Student: The target is an archaeal polymerase beta nucleotidyltransferase domain-containing protein.

Target sequence: MASMIELAEEGMRQVIERIKEIGRARIVFIALYGSVSDDRDTPLSDIDLAVFYAGNKEERFKFRMSVLGRIGDKFDIQTFQDLPLYIQKEVITHGELLYYREYDVVFNIYINVIKNFDDFTQHLKLYYSYSGGDSIVE

Starting minibinder: MSKEVRRLVRNAEALARARAREFVSRNGGRGYPPPGLRFYLLAKVVLREADPAGFTEEEKLEILRELFRQFLEARARERRARQ

Predicted complex (target, then binder):
Amino acid sequence: MASMIELAEEGMRQVIERIKEIGRARIVFIALYGSVSDDRDTPLSDIDLAVFYAGNKEERFKFRMSVLGRIGDKFDIQTFQDLPLYIQKEVITHGELLYYREYDVVFNIYINVIKNFDDFTQHLKLYYSYSGGDSIVE
Amino acid sequence: MSKEVRRLVRNAEALARARAREFVSRNGGRGYPPPGLRFYLLAKVVLREADPAGFTEEEKLEILRELFRQFLEARARERRARQ
Repeated sequence: MASMIELAEEGMRQVIERIKEIGRARIVFIALYGSVSDDRDTPLSDIDLAVFYAGNKEERFKFRMSVLGRIGDKFDIQTFQDLPLYIQKEVITHGELLYYREYDVVFNIYINVIKNFDDFTQHLKLYYSYSGGDSIVE
Repeated sequence: MSKEVRRLVRNAEALARARAREFVSRNGGRGYPPPGLRFYLLAKVVLREADPAGFTEEEKLEILRELFRQFLEARARERRARQ
């Protein structure tokens, strides 16, 4: 007899495997992130997944539509490249990386987001909130 | 991981602490940052410290790769703790 936690984890594993089956080698990573999705049109689920799918914009859209038609509606899928940069930062800092195909590829994607996100003032404010008012020396 | 890479990571962490003083300081408000945010903050320090720290570009890459590995391990530990 499976617990509620075990059933939820099995559902997540099935969705991850479905995504990988549809996208094959183009699935670079899958990450769980919070409700920062800002999908204001319809709250389709309380589970947000960001998928890095290696393809152009049209290919990513077709992939997303194909996945949404084949998974339960408690899951919302977004392609990582189509997320606003602020949300991309939230995914890499506060999300959970559930799957990646190749370590070096996902590492470089994370580094590129870090290099490209100019948030030094916000960085200092966030750091300050953890360290009780101390400043970061530049 | 080689002893040389471990030493480089320790040096980078020490540099980040010296630069920020409070990077891994005691909690004055919220405690330690989540693992992904920790990786983000340390990576910003490493990417900015090209000349004063004396790290070559290859050494920076080695440090960043080890920090990313530590991030992935921390996430795995958190997942196991939730079970």

All structures and binding effects here are computed, not measured.

Would Gly29→Arg/Leu37→Ala/Leu47→Ala/Phe68→Ile strengthen the binder's predicted grip? Gly29 grazes the target, Leu37 meets target Thr93, Leu126 and Tyr130, Leu47 meets target Lys115, and Phe68 nestles against target Tyr103, Val106, Phe107 and Tyr110.

Tutor: No, the predicted grip weakens greatly, and no reliable pose emerges. Shrinking three hydrophobic contact residues probably removes too much buried surface, though their shares cannot be separated.

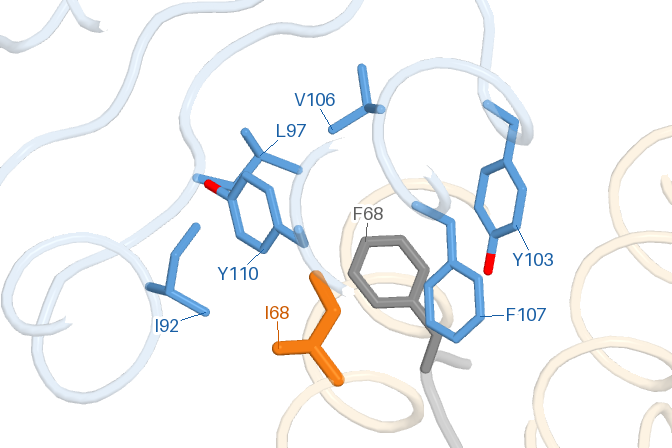
Phe68→Ile near target Tyr103, Val106, Phe107 and Tyr110, with the old side chain gray, the new one orange and target residues blue. Only one of the repeated predictions is pictured each time, with dashes for its possible hydrogen bonds; the text goes by what most predictions agree on, which may be fewer bonds.

Student: True or false: Val24→Ser/Val45→Ile/Leu61→Asp would cost predicted binding. Only Leu61, in helix 3, has a steady contact, with target Phe107.

Tutor: False; it gains predicted binding and becomes the running best. The pose shifts, Asp61 only brushes Phe107, and binder Arg30 leaves target Tyr130. These contacts do not explain the gain.

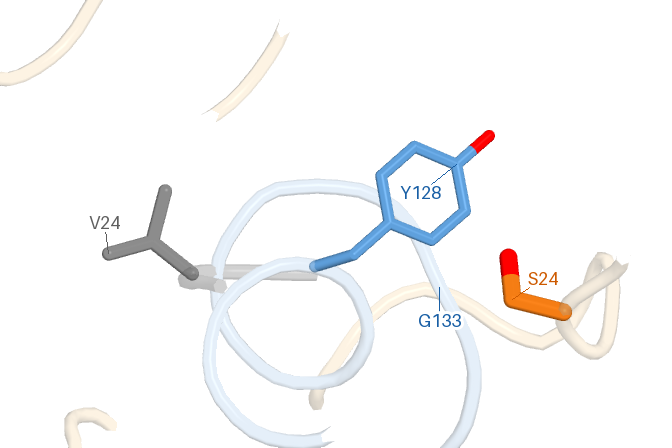
Val24→Ser near target Tyr128 and Gly133, with the old binder laid onto the new pose.

Student: Does Glu13→Phe/Arg19→Leu lose or gain predicted affinity relative to the running best? Neither helix 1 residue has a lasting target contact.

Tutor: Neither, so it is set aside. In a shifted pose, binder Leu19 and Glu22 reach target Tyr130, while binder Phe39 loses target Ile111. The changes may offset each other.

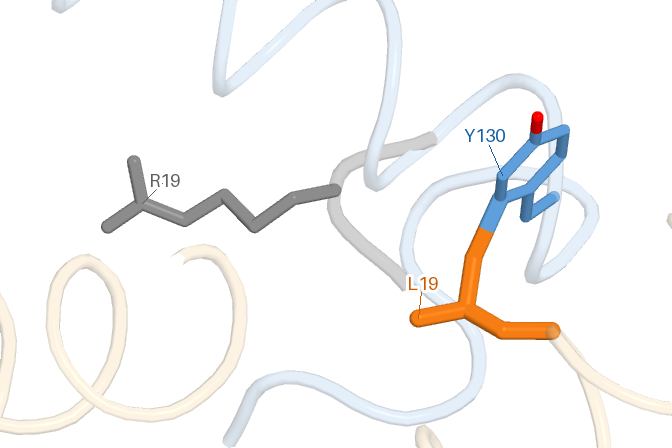
Arg19→Leu beside target Tyr130, with the old binder laid onto the new pose.

Student: Does Tyr32→Phe/Arg48→Phe reduce predicted affinity? Loop residue Tyr32 has no steady contact, and Arg48, in helix 2, leans on target Phe120.

Tutor: No, predicted affinity seems steady, and the running best stands. Phe48 still meets Phe120, so an aromatic ring apparently can replace arginine's long chain in this pose.

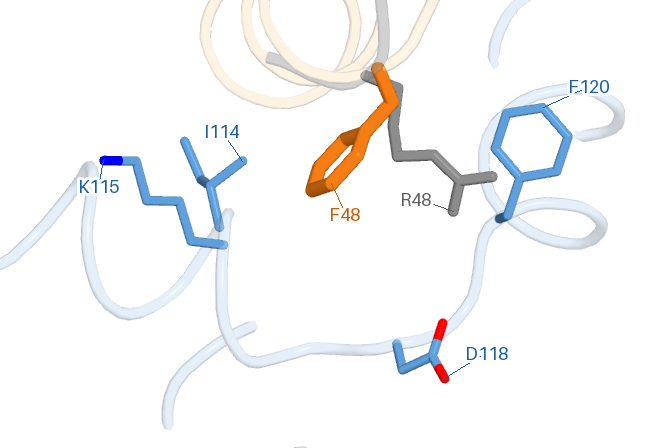
Arg48→Phe near target Asp118 and Phe120.

Student: Does Glu13→Val/Tyr40→Trp/Arg65→Asn/Phe68→Trp improve predicted affinity? Glu13 is off the interface. Tyr40 lies against target Lys89, Ile92, Thr93 and Ile114 and hydrogen-bonds to Asp119. Arg65 pairs with target Asp104, and Phe68 sits among the target's aromatic rings.

Tutor: No, predicted affinity drops sharply, leaving no trustworthy pose. The tryptophans may be too bulky, and short, neutral asparagine cannot form a salt bridge.

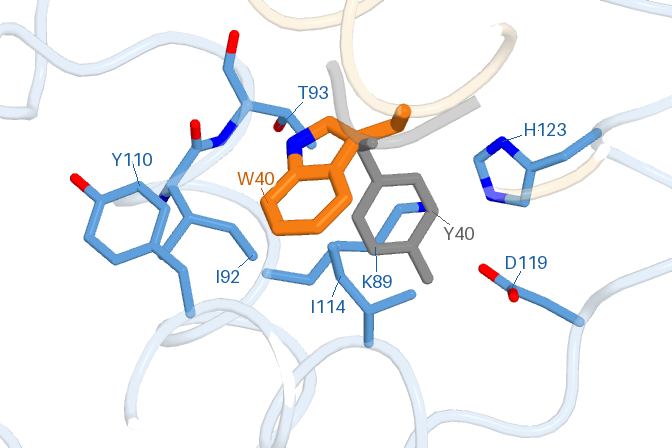
Tyr40→Trp near target Lys89, Thr93 and Ile114, with the variant laid onto the earlier pose.

Student: What does Ala16→Met/Gly28→Arg do to the complex's predicted strength? Neither residue holds the target.

Tutor: Nothing notable is predicted, and it is not kept. The pose moves, but neither longer side chain finds a steady partner.

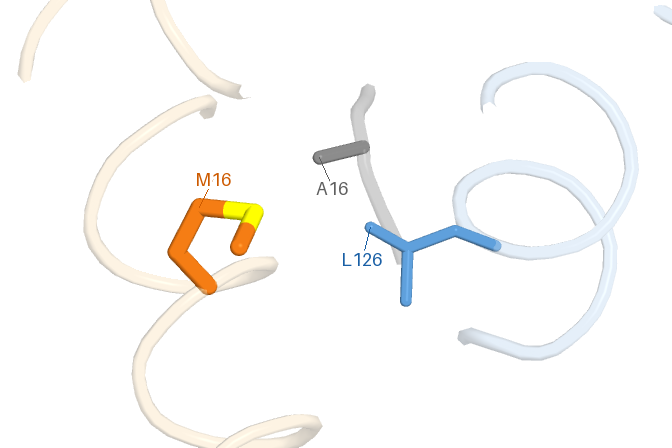
Ala16→Met near target Leu126, with the old binder laid onto the new pose.

Student: Would Arg17→Gln/Gly28→His/Arg30→Gln strengthen the modelled grip? All three currently lack stable target contacts.

Tutor: No, predicted binding stays roughly where it was, as does the running best. Gln30 skims target Tyr130 and Ser131, probably too lightly to matter.

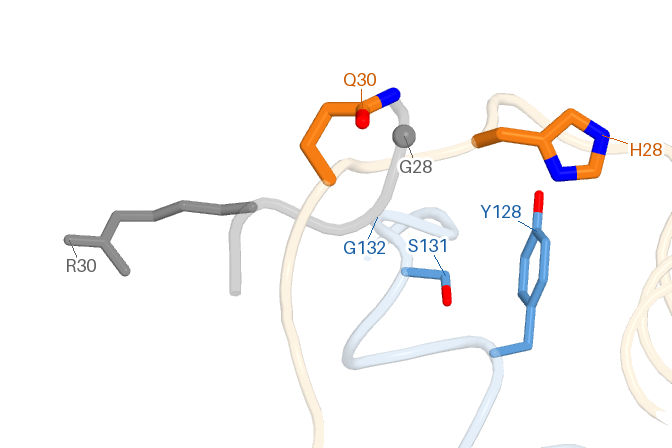
Gly28→His/Arg30→Gln near target Tyr128, Ser131 and Gly132, with the old binder laid onto the new pose.

Student: True or false: Arg10→Asn/Lys44→Arg would cost predicted binding. Arg10 is off the interface. Lys44, in helix 2, hydrogen-bonds to the backbone of target Ile114 and Phe117 and forms a salt bridge with Asp119.

Tutor: False; predicted binding rises, and this is the new running best. The pose shifts, Arg44 pairs with target Asp118, and binder Tyr40 gains target Phe117. Arginine's broad charged tip may suit this acidic patch, though its effect is not isolated.

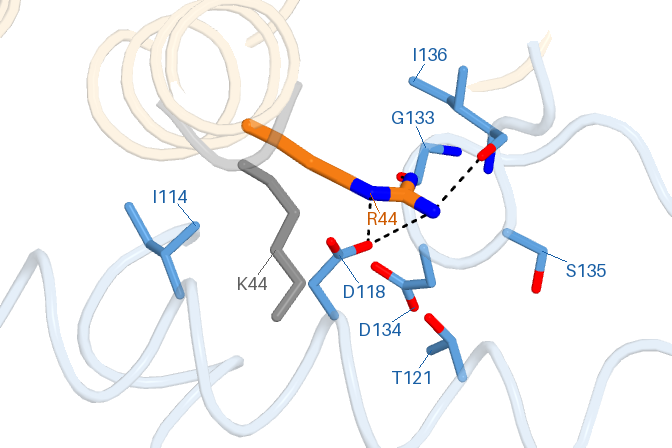
Lys44→Arg near target Ile114 and Asp118, with the old binder laid onto the new pose.

Student: Does Arg19→Gln/Asn27→His lose or gain predicted affinity? Neither residue steadily touches the target.

Tutor: Neither gain nor loss is predicted, so it is left behind. The new residues find no partners. Binder Arg44 loses its salt bridge to target Asp118, suggesting that this pairing is not indispensable.

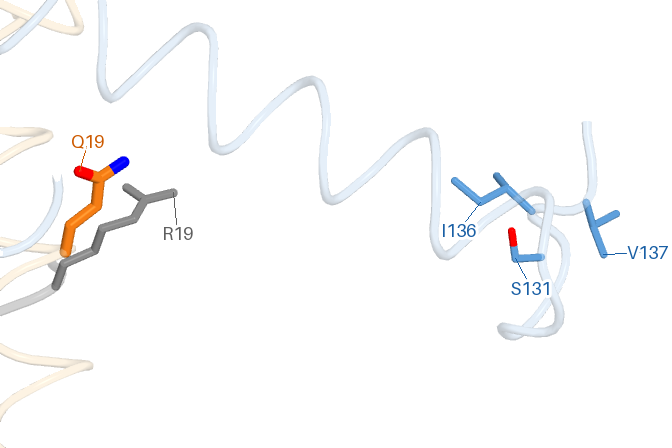
Arg19→Gln near target Ser131, Ile136 and Val137.

Student: Does Tyr40→Asp/Arg48→Leu reduce predicted affinity? Tyr40 now rests on target Lys89, Thr93, Ile114 and Phe117, and Arg48 pairs with target Asp118.

Tutor: Yes, predicted affinity falls steeply. Asp40 pairs with Lys89 and hydrogen-bonds to target His123, but loses Ile114 and Phe117. Leu48 has no partner, and the shifted pose breaks binder Leu37's backbone hydrogen bond to Thr93. The new polar contacts apparently cannot repay those losses.

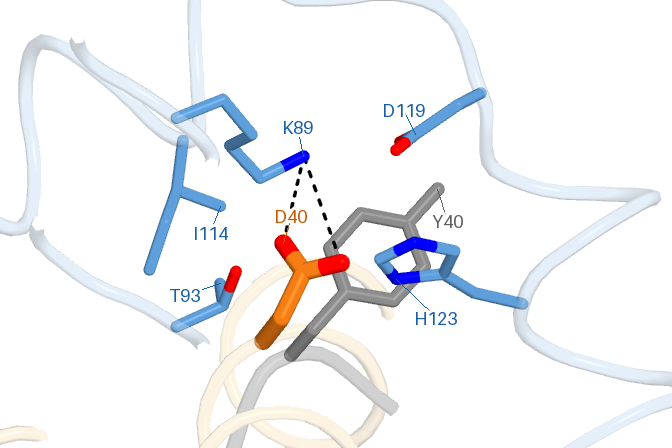
Tyr40→Asp near target Lys89, Thr93 and His123, with the old binder laid onto the new pose.

Student: Does Leu64→Ile/Arg65→Met improve predicted affinity? In helix 3, Leu64 touches target Phe107 and Ile111. Arg65 touches Phe107, makes a backbone hydrogen bond to target Tyr103 and pairs with target Asp104.

Tutor: No, predicted affinity drops a long way. Every contact survives except the Asp104 salt bridge, so the missing charge is a likely cause. Isoleucine, branching close to the backbone, may also suit the helix less well.

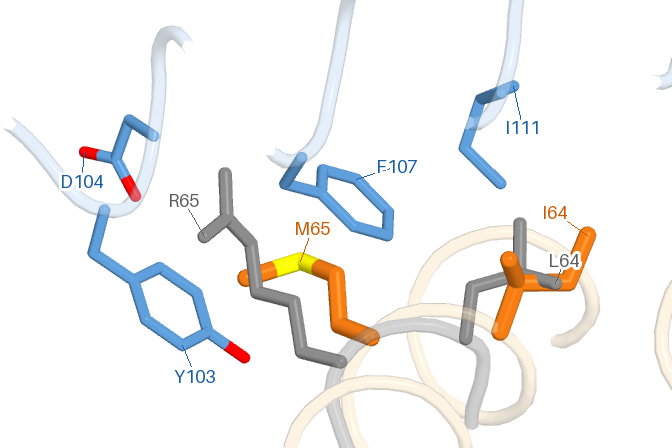
Leu64→Ile/Arg65→Met beside target Tyr103, Asp104, Phe107 and Ile111.

Student: What does Ala20→Asn/Gly29→Pro do to the complex's predicted strength? Both are loop residues without steady target contacts.

Tutor: It strengthens the modelled complex and becomes the running best. Asn20 only grazes target Glu138, but binder Glu22 and Pro34 now meet target His94, Glu22 with a hydrogen bond. The substitutions may act indirectly by reshaping or stiffening the loop.

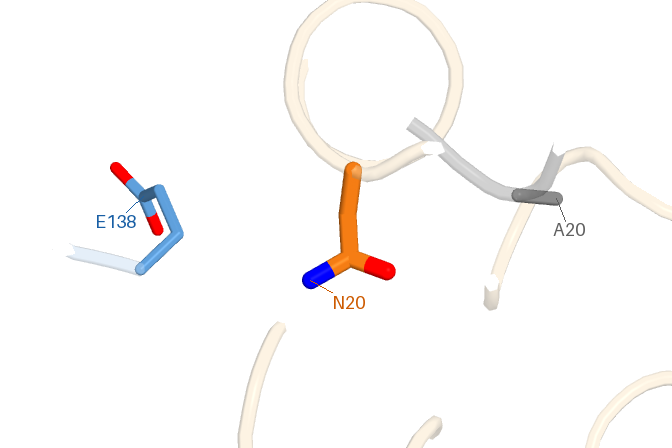
Ala20→Asn near target Glu138, with the old binder laid onto the new pose.

Student: Would Tyr40→Met/Arg65→Lys/Phe68→Leu/Arg75→Val strengthen the predicted grip? Tyr40 covers the target's Thr93 and Ile114 patch, Arg65 pairs with target Asp104, Phe68 spans target Tyr103, Val106, Phe107 and Tyr110, and Arg75 touches target Glu96.

Tutor: No, the predicted grip is far weaker. Met40 keeps tyrosine's partners and Lys65 keeps the salt bridge, but Leu68 misses Val106 and Tyr110, and Val75 scarcely reaches Glu96. The binder's Glu22 also leaves target His94. Losing the ring at 68 plausibly contributes.

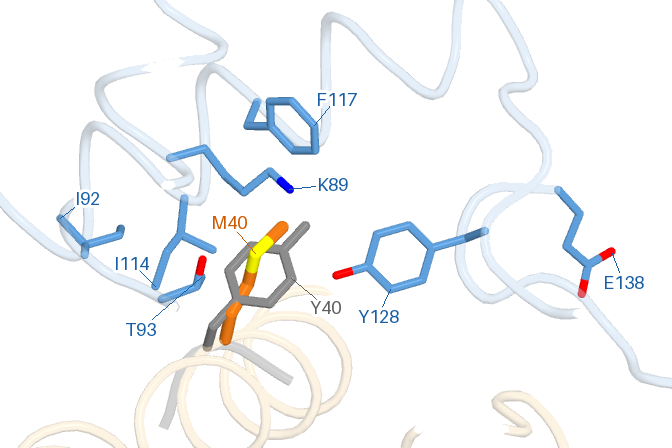
Tyr40→Met near target Lys89, Thr93, Ile114 and Phe117.

Student: True or false: Arg75→Thr/Ala76→Ile would cost predicted binding. In helix 3, Arg75 lies against target Glu96, and Ala76 has no partner.

Tutor: False; predicted binding is retained, though the variant is not adopted. Thr75 only brushes target Glu96 and Leu97, so arginine seems dispensable here.

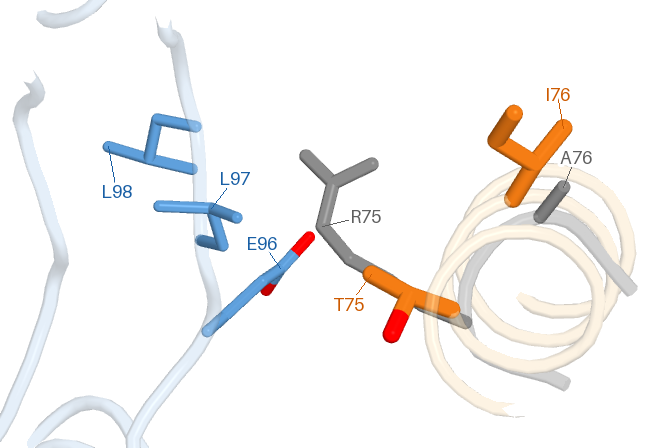
Arg75→Thr/Ala76→Ile near target Glu96, Leu97 and Leu98.

Student: Does Pro34→Phe/Tyr40→Met/Leu72→Ala lose or gain predicted affinity? Pro34 meets target His94, Tyr40 has its patch including target Phe117, and Leu72 packs against target Tyr100 and Tyr103.

Tutor: It loses a great deal of predicted affinity. Phe34 keeps His94, but Met40 loses Phe117 and Ala72 reaches neither tyrosine. Reduced hydrophobic packing on both helices is the likely reason.

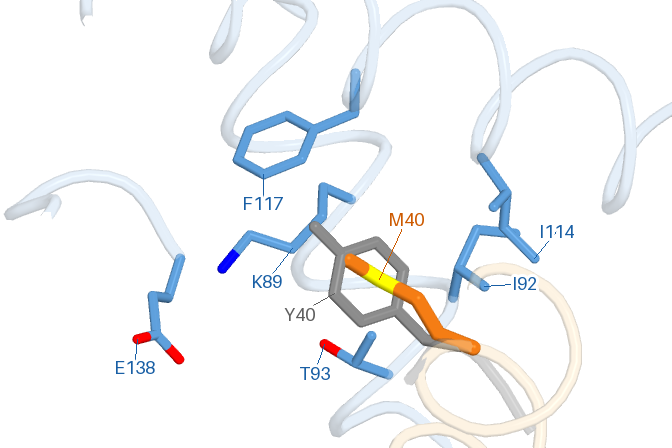
Tyr40→Met near target Thr93, Ile114 and Phe117.

Student: Does Arg48→His/Ala53→Leu reduce predicted affinity? Arg48 forms a salt bridge with target Asp118, while Ala53 is off the interface.

Tutor: Yes, predicted affinity decreases. Mostly neutral histidine offers Asp118 a hydrogen bond instead, and binder Glu22 and Pro34 leave target His94 as Leu37 meets it. Charge at 48 may matter more now that its partner is an aspartate.

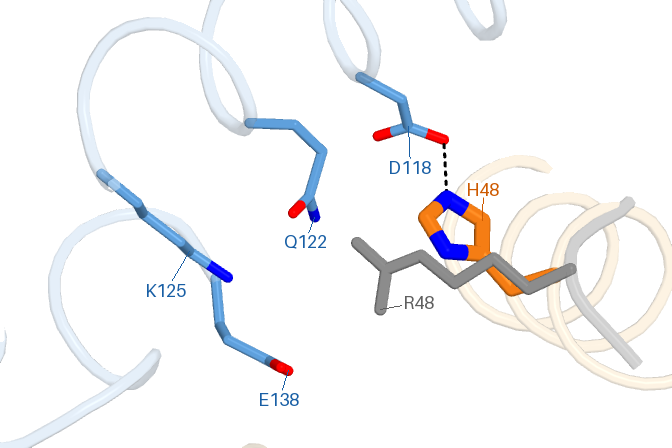
Arg48→His near target Asp118, Gln122 and Lys125.

Student: Does Glu22→Ser/Leu72→His improve predicted affinity? Glu22 hydrogen-bonds to target His94, and Leu72 rests on target Tyr100 and Tyr103.

Tutor: No, predicted affinity drops heavily. Ser22 loses His94, and His72 abandons both tyrosines, just grazing target Leu97. As with alanine, this suggests that the tyrosines favor a sizeable nonpolar partner.

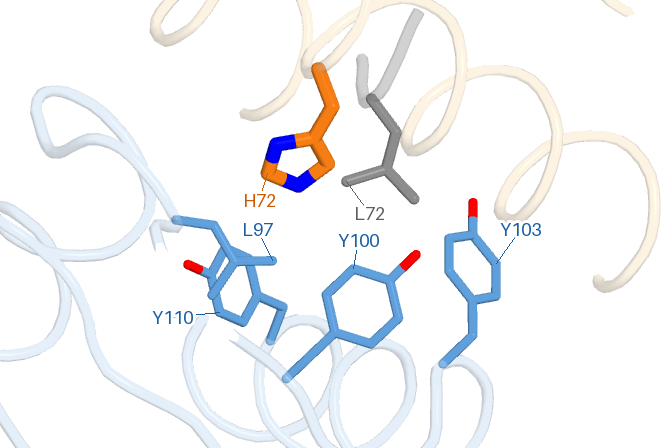
Leu72→His near target Leu97, Tyr100 and Tyr103.

Student: What does Glu22→Leu/Asp61→Glu do to the complex's predicted strength? Glu22 holds target His94, and Asp61 lightly touches target Phe107.

Tutor: It weakens the modelled complex. Leu22 cannot supply the hydrogen bond and loses contact, while Glu61 stays marginal. Binder Pro34 also leaves His94, and Arg44 leaves target Ile114, so the cost may be shared.

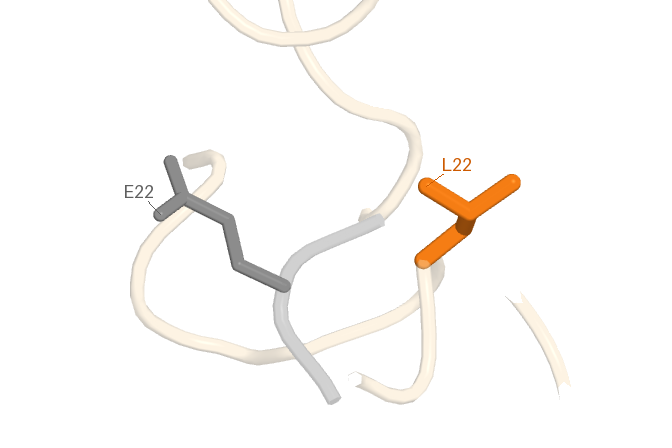
Glu22→Leu, with the old binder laid onto the new pose.

Student: Would Arg19→Glu/Tyr32→Gln/Ile63→Gly/Arg69→Asp strengthen the predicted grip? Only Arg69, in helix 3, reaches the target, brushing Tyr103.

Tutor: Yes, predicted binding strengthens, making this the running best. Asp69 packs against Tyr103 and hydrogen-bonds to it, a plausible benefit of a short acceptor side chain, though the substitution is not isolated. Binder Leu37 takes over target His94 from Glu22 and Pro34, so those loop contacts appear replaceable.

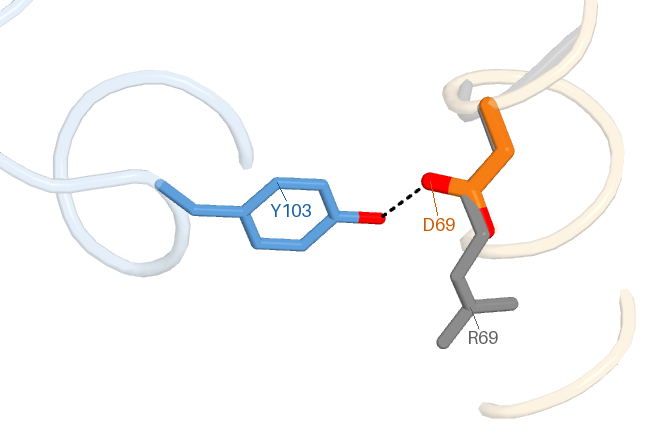
Arg69→Asp beside target Tyr103.

Student: Which design is best overall?

Tutor: That one, with a confidently modelled interface and far better predicted binding than the start. It carries Arg10→Asn/Arg19→Glu/Ala20→Asn/Val24→Ser/Gly29→Pro/Tyr32→Gln/Lys44→Arg/Val45→Ile/Leu61→Asp/Ile63→Gly/Arg69→Asp.

Final sequence: MSKEVRRLVNNAEALARAENREFSSRNGPRGQPPPGLRFYLLARIVLREADPAGFTEEEKDEGLRELFDQFLEARARERRARQ

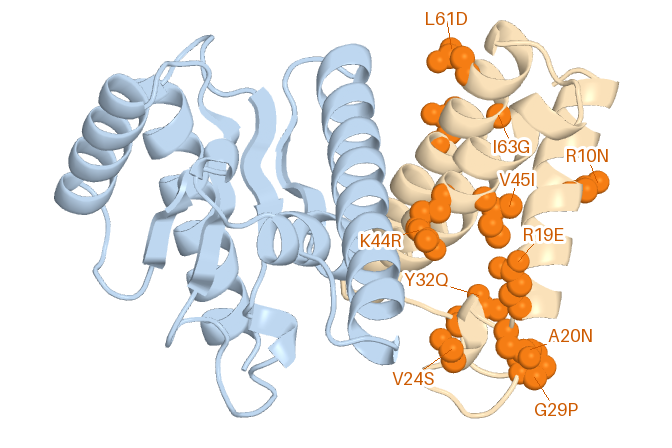
The final complex, with the target pale blue, the binder pale orange and side chains that differ from the start as orange spheres.

Student: What does this target want from a binder?

Tutor: The predictions favor a hydrophobic face across two helices. On helix 2, binder Leu37 meets target Thr93, adding a backbone hydrogen bond, while aromatic Phe39 and Tyr40 cover target Ile114 and its neighbors. On helix 3, binder Leu64, Phe68, Phe71 and Leu72 cover the patch formed by target Tyr100, Tyr103, Phe107 and Tyr110.

Around that face, they favor positive binder residues at 44 and 65, facing target Asp118 and Asp104, and a hydrogen-bond acceptor at 69 for target Tyr103. Binder Arg79 and Arg82 pair with target Glu96, though neither is varied. Position 75 and the tested sites in helix 1 appear tolerant.

They disfavor replacing binder Tyr40 or Phe68, making 72 small or polar, and removing the charge at 65. Each lesson comes from combined substitutions, so the evidence is firmest where losses recur, at binder positions 40, 65, 68 and 72.